Interviewer: Our starting design is a nanobody against a bacterial nucleotidyltransferase family protein.

Target: MNPDFIKILEILTNHNVKFFVTGGVSAVIQGAPITTFDLDIVHERSEKNLYNLFDALREIGAFYRTRTDIKIFPELSALGGAGHHLLMTKFGPLNVLGSIGNRREFKDFDSETEPIQLEAYSIKVHTLRSLIQVKEEIGAEKDKAVLPILRRTLEESKK

Starting binder: QWQLVESGGGLVQAGGSLRLSCTASGFTFSKFFFGWYRQTAGNEREWVAFILNAGFTFYADSVKGRFTISRDNAKNTVYLQMNSLKPEDTAVYYCAAEDDGIPDAPLYWGQGTPVTVSS

Predicted structure:
């Protein structure tokens, strides 16, 4: 997994952060033949989890990669919202998402994620079926090229 | 239409240096962050370095202290200065770009430039 996404997941897990992996990395874990820059996670937004996430993000040196002249670390209040945090870390780009799709959040995906063993860690991963569903519901132009690849990967996994 | 074109690859002896260039066209260069990846036959592409629009740089552990990524916004060009080259650095090097404002954005890739480091 490229770059050090395993290291990010390890640190998040060691801090007891509740999250699931979505986006390109979730598809790659499930066999999709694609390359992605970013690790995408959806985090639970309870107060306890926000403190755990905040501490983990400080350990990996996270800051907003879209800001221009100074490194800005995400604030607890911002992490509690439904917004998207596009961060750079010392282990690569990390997107921390308060919601995906039509304002669905961590708790809305209990039946649409499953545990996957990655090395020593059990990580919740957005199922390929649900990932396809979310992308189809949004209908974004950015997803048109990847959707056929994801559908083919899903069909091949049923064999 | 967009394009990324790498250049500067070649054959070099261990301990030597090369400078790779990646020239972008068809992009609003300042909206994108850029990276270098490398690939050996039969393996996945390995991340090497990132550079943000603001100039912050990040490196894989295997290249820290030896490689330097930079960008020249006036020339729409990203560079990878590779010093103290090792045979393990032998690979095809790819420039990549991602729209900085979109989560789960598609990647844009160059054609690659081969680098061979002889012992």

How does it sit?

Designer: Numbering each chain sequentially, binder Phe33, Tyr37, Phe50, Glu98 and Leu107 gather around target Phe37. CDR2 lies against target Phe63, Arg65 and Met88, while CDR3 reaches target Lys135 and Lys142. All structures and effects of changes here are inferred from computer predictions, not measured.

Interviewer: Can I order binder Glu98 to Lys without worrying about losing binding?

Designer: No, predicted binding drops. Glu98 touches target Phe37 and sits near the similarly charged target Asp38. Lysine looks complementary, but the mutant cannot be placed reliably, so contacts don't explain the loss.

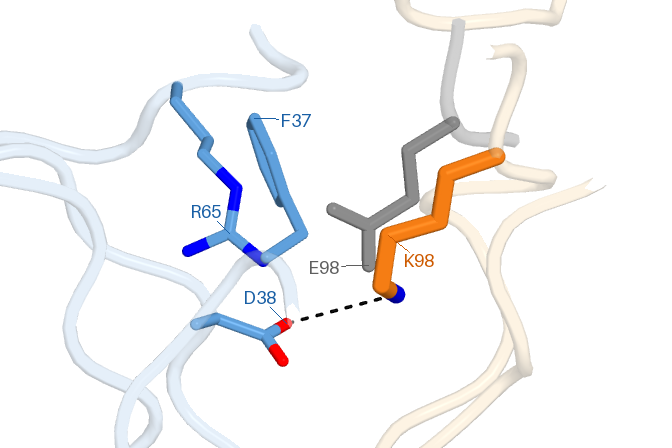
Glu98 to Lys, with the old side chain gray, the new one orange, and target Phe37, Asp38 and Arg65 blue. Each close-up shows one of several predicted models, with close polar atoms joined by dashes; the discussion ignores those that don't recur across predictions.

Interviewer: Is binding worse or better with Asn53 to Ser?

Designer: Far better, by prediction, and this becomes the parent, the design that further changes build on. Asn53 has no consistent contact, while serine grazes target Arg65 and Thr66. A smaller side chain may let CDR2 settle against that loop.

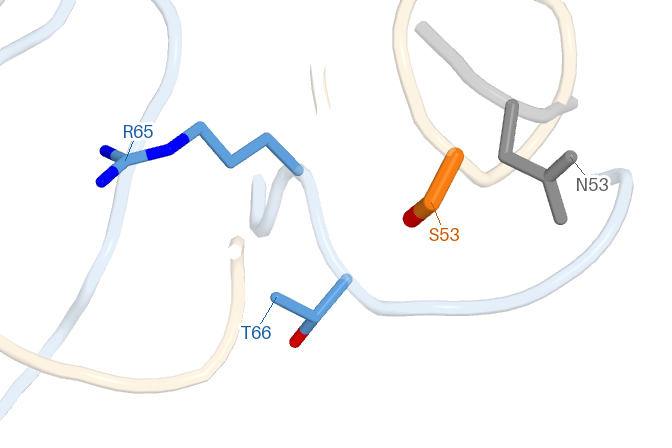
Asn53 to Ser beside target Arg65 and Thr66.

Interviewer: Is binding gained or reduced with Phe33 to Met plus Glu98 to Lys?

Designer: Greatly reduced, in the model. The parent's Phe33 meets target Phe37, Arg65 and Pro93. The mutant has no trustworthy arrangement, and this pair alone can't tell us which change is responsible.

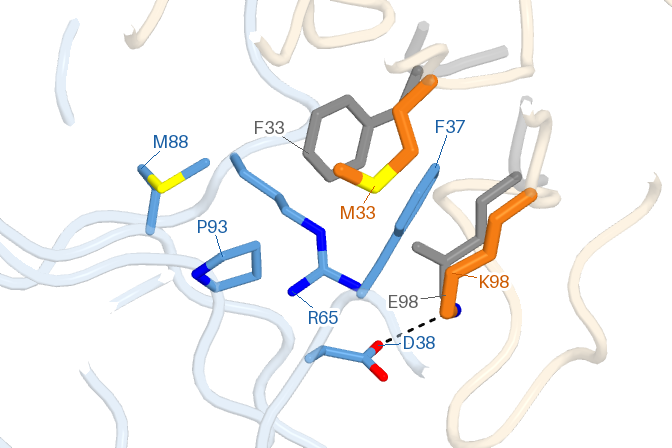
Phe33 to Met and Glu98 to Lys, with target Phe37, Asp38, Arg65 and Pro93.

Interviewer: Can I safely order Phe56 to Asn, Glu98 to Lys and Leu107 to Gly together?

Designer: No, expected binding falls sharply. Lys98 forms a salt bridge with target Asp38, though near positive target Arg65. Meanwhile Asn56 loses target Phe63, and Gly107 gives up target Thr35 and Thr36 and only skims Phe37. Lost nonpolar contact may outweigh the new charge pair.

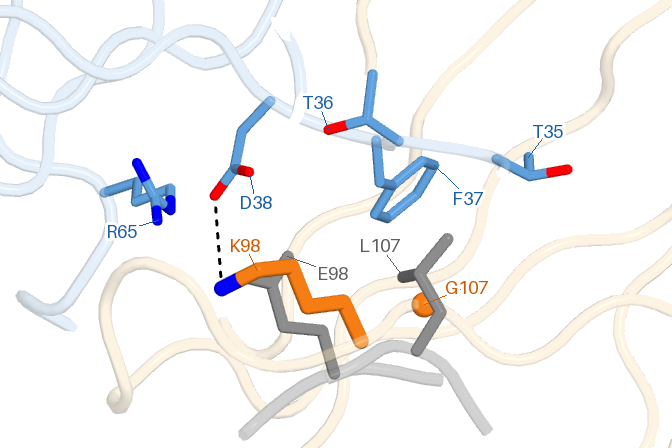
Glu98 to Lys and Leu107 to Gly, with target Thr35, Thr36, Phe37 and Asp38.

Interviewer: Is it worse or better with Ser53 to Thr and Glu98 to Arg?

Designer: Far worse, as predicted. Threonine adds a branch beside target Arg65 and Thr66, and arginine reverses the charge near target Asp38. Without a dependable structure, the cause stays open.

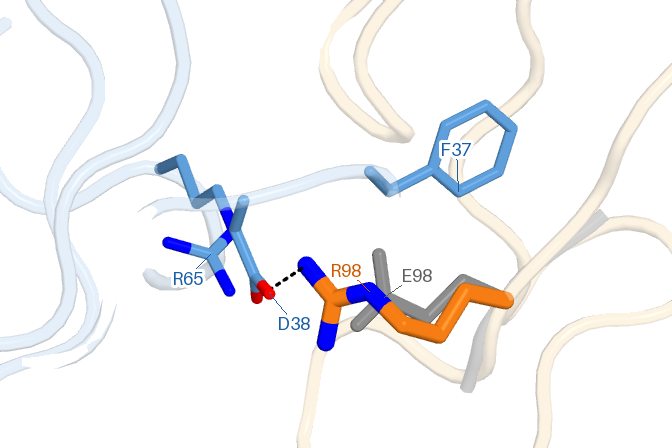
Glu98 to Arg near target Phe37, Asp38 and Arg65.

Interviewer: Do Leu52 to Asp, Ala54 to Glu and Leu107 to Gly gain binding or reduce it?

Designer: They reduce computed binding severely, leaving no convincing complex. In the parent, Leu52 touches target Phe63, Arg65 and Met88, Ala54 meets target Thr68, and Leu107 covers target Thr35 through Phe37. Replacing these nonpolar groups together plausibly removes too much support.

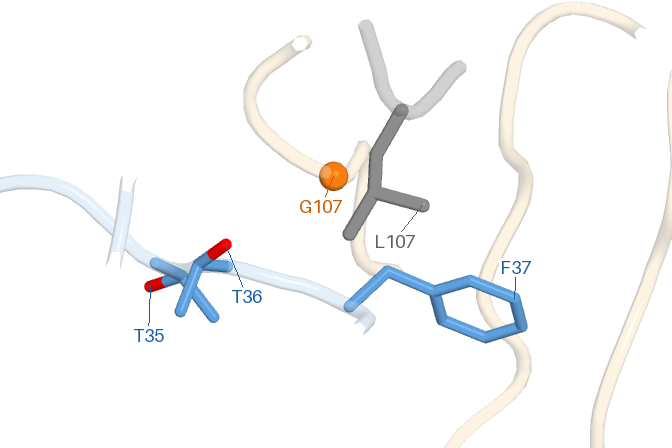
Leu107 to Gly beside target Thr35, Thr36 and Phe37.

Interviewer: Could I order Glu98 to Lys alone on the Ser53 parent without losing binding?

Designer: No, a large drop is predicted. Again the placement is too uncertain to say what happens at target Phe37 and Asp38. Ser53 isn't enough to make this lysine acceptable.

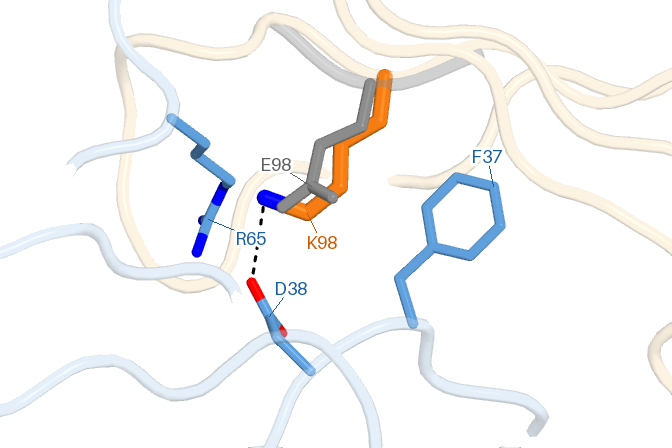
Glu98 to Lys with target Phe37, Asp38 and Arg65.

Interviewer: Is binding worse or better with Phe50 to Met and Glu98 to Pro?

Designer: Worse, in the prediction. Both new residues still touch target Phe37, but position 50 loses target Met1, binder Tyr37 loses target Phe37, and binder Phe33 loses target Pro93. The cluster seems to loosen, through either change or both.

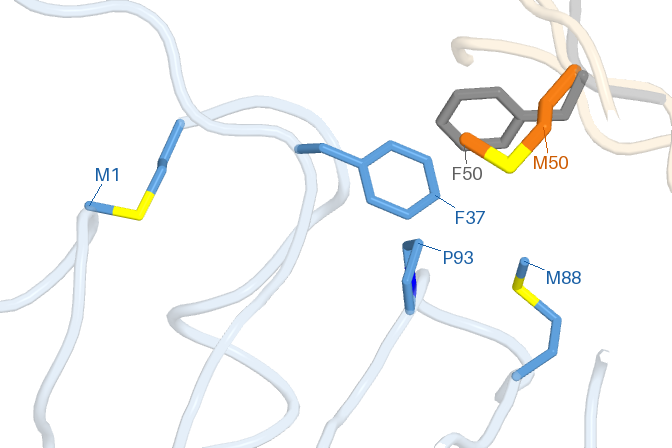
Phe50 to Met among target Met1, Phe37, Met88 and Pro93.

Interviewer: Is binding gained or reduced with Phe33 to Met alone?

Designer: Neither; predicted binding is about the same, so the parent stays. Methionine keeps target Phe37 while losing Arg65 and Pro93, suggesting the ring is dispensable. That points toward Lys98 as the trouble in their earlier pairing.

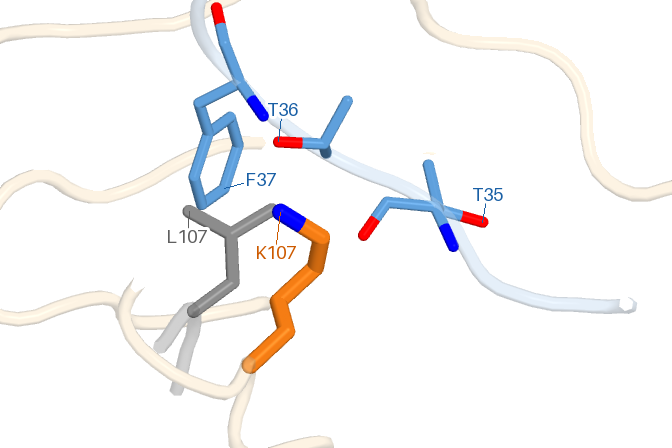
Leu107 to Lys beside target Thr35, Thr36 and Phe37.

Interviewer: That skips a mutant that comes just before Met33 alone, on the same parent. Can I safely order Phe33 to Asn, Phe50 to Glu and Leu107 to Lys?

Designer: No, modelled binding falls steeply, with no reliable fit. All three original side chains touch target Phe37, and polar or charged replacements probably suit its ring poorly. Met33 alone, by contrast, keeps those surroundings nonpolar.

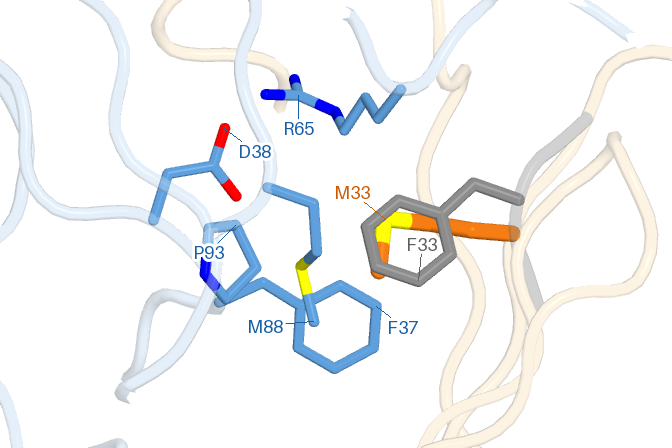
Phe33 to Met near target Phe37, Arg65 and Pro93.

Interviewer: Is binding worse or better with Phe33 to Met plus Leu52 to Ser?

Designer: Far better, by prediction, making this the parent. Ser52 gives up leucine's contacts with target Phe63 and Met88 but hydrogen bonds to the backbone of target Arg65. Met33 reaches target Phe37, Arg65 and Pro93, and binder Phe56 gains Arg65. Since Met33 alone is neutral, serine likely drives the gain, at least alongside methionine.

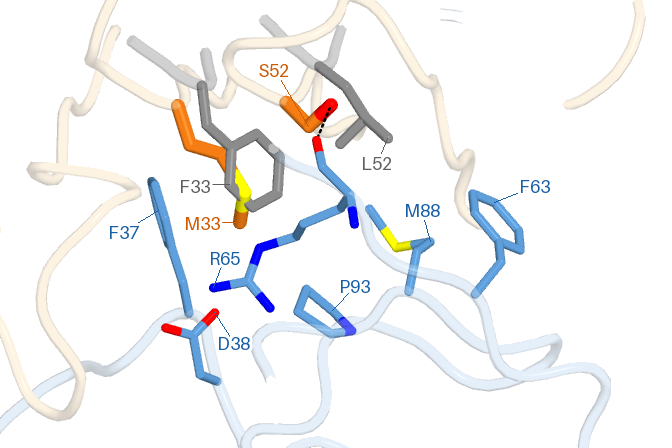
Phe33 to Met and Leu52 to Ser, with target Phe37, Phe63, Arg65 and Met88.

Interviewer: Is binding gained or reduced with Phe58 to Leu, Glu98 to Lys and Leu107 to Ile?

Designer: Gained, in the model, and all three carry forward. Leu58 keeps target Met88, Lys90 and Gly92 but loses Phe91. Ile107 retains target Thr35 through Phe37, and Lys98 forms a salt bridge with target Asp38, despite nearby Arg65. Binder Ala54 also gains a backbone hydrogen bond with target Arg65. No single change can take the credit, and lysine's acceptability apparently depends on its surroundings.

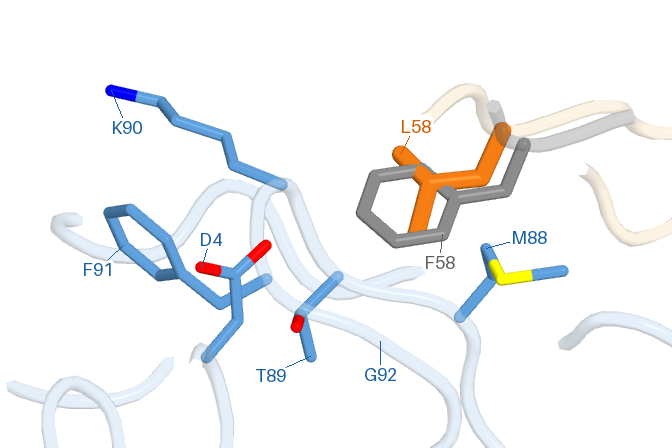
Phe58 to Leu beside target Met88, Lys90, Phe91 and Gly92.

Interviewer: Can I order Ser53 to Tyr without worrying?

Designer: No, binding is expected to drop. Serine's light touch on target Arg65 and Thr66 disappears, and tyrosine finds no lasting partner. As with asparagine, the larger residue seems less suited here.

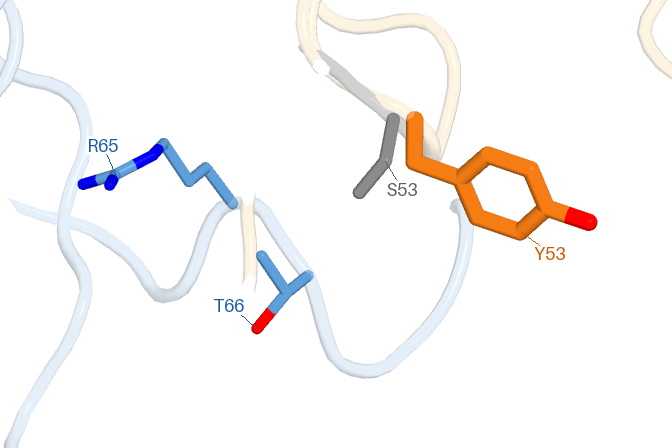
Ser53 to Tyr beside target Arg65 and Thr66.

Interviewer: Is it worse or better with Met33 to Trp, Ser52 to Asp and Leu58 to Tyr?

Designer: Far worse, the prediction says. Bulkier residues might crowd target Phe37 and Met88, and aspartate replaces the serine that bonds to target Arg65. Those remain guesses, because the mutant's position is unresolved.

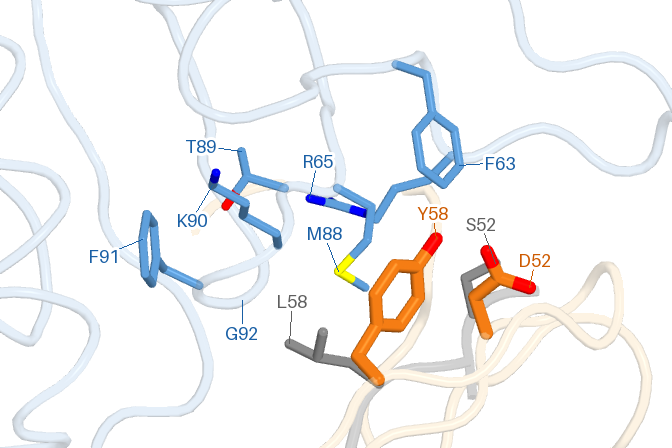
Leu58 to Tyr and Ser52 to Asp, with target Phe63, Arg65, Met88 and Lys90.

Interviewer: Is binding gained or reduced with Met33 to Asn and Phe56 to Arg?

Designer: Predicted binding is greatly reduced. Asn33 still touches target Phe37. Arg56 keeps target Phe63 and Lys71 but loses Arg65, Asp69 and Ile70, and brings positive charge near Lys71. Binder Ser52 and Ala54 lose their hydrogen bonds to target Arg65, suggesting the pair unsettles CDR2.

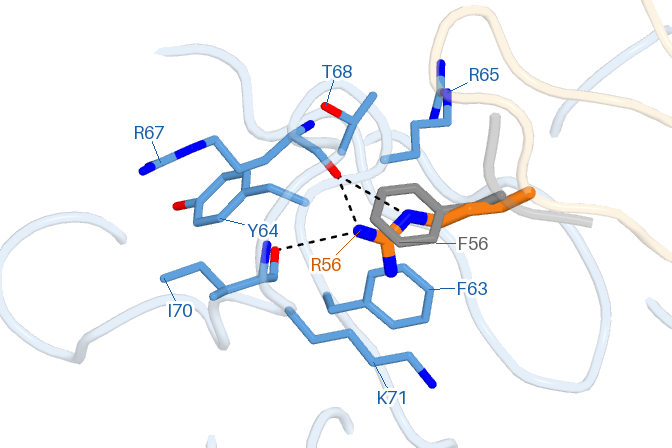
Phe56 to Arg among target Phe63, Arg65, Ile70 and Lys71.

Interviewer: Which design comes out best overall?

Designer: The parent carrying Met33, Ser52, Ser53, Leu58, Lys98 and Ile107. It has a confidently modelled interface and is predicted to bind far better than the start.

Final binder: QWQLVESGGGLVQAGGSLRLSCTASGFTFSKFMFGWYRQTAGNEREWVAFISSAGFTLYADSVKGRFTISRDNAKNTVYLQMNSLKPEDTAVYYCAAKDDGIPDAPIYWGQGTPVTVSS

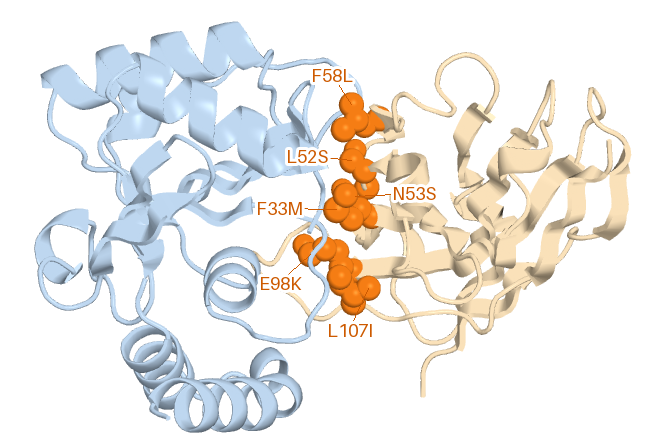
The final complex, with the target pale blue, the binder pale orange and side chains that differ from the start as orange spheres.

Interviewer: What does this target want from a binder?

Designer: The predictions favor nonpolar surroundings for target Phe37: binder Met or Phe at 33, Tyr37, Phe50, and Leu or Ile at 107. Along the target's Arg65 loop, they favor small binder residues, Ser52, Ser53 and Ala54, that allow backbone hydrogen bonds, with aromatic Phe56 alongside and a hydrophobic residue at 58 against target Met88. Binder Asp100 and Asp104 form salt bridges with target Arg65 and Lys135, though no mutant tests them.

They disfavor bulk at binder position 53 and combinations that strip or charge the nonpolar contacts. Lys98 can pair with target Asp38, but it fares well only in the final combination, so avoid reversing a charge just because an opposite one lies nearby.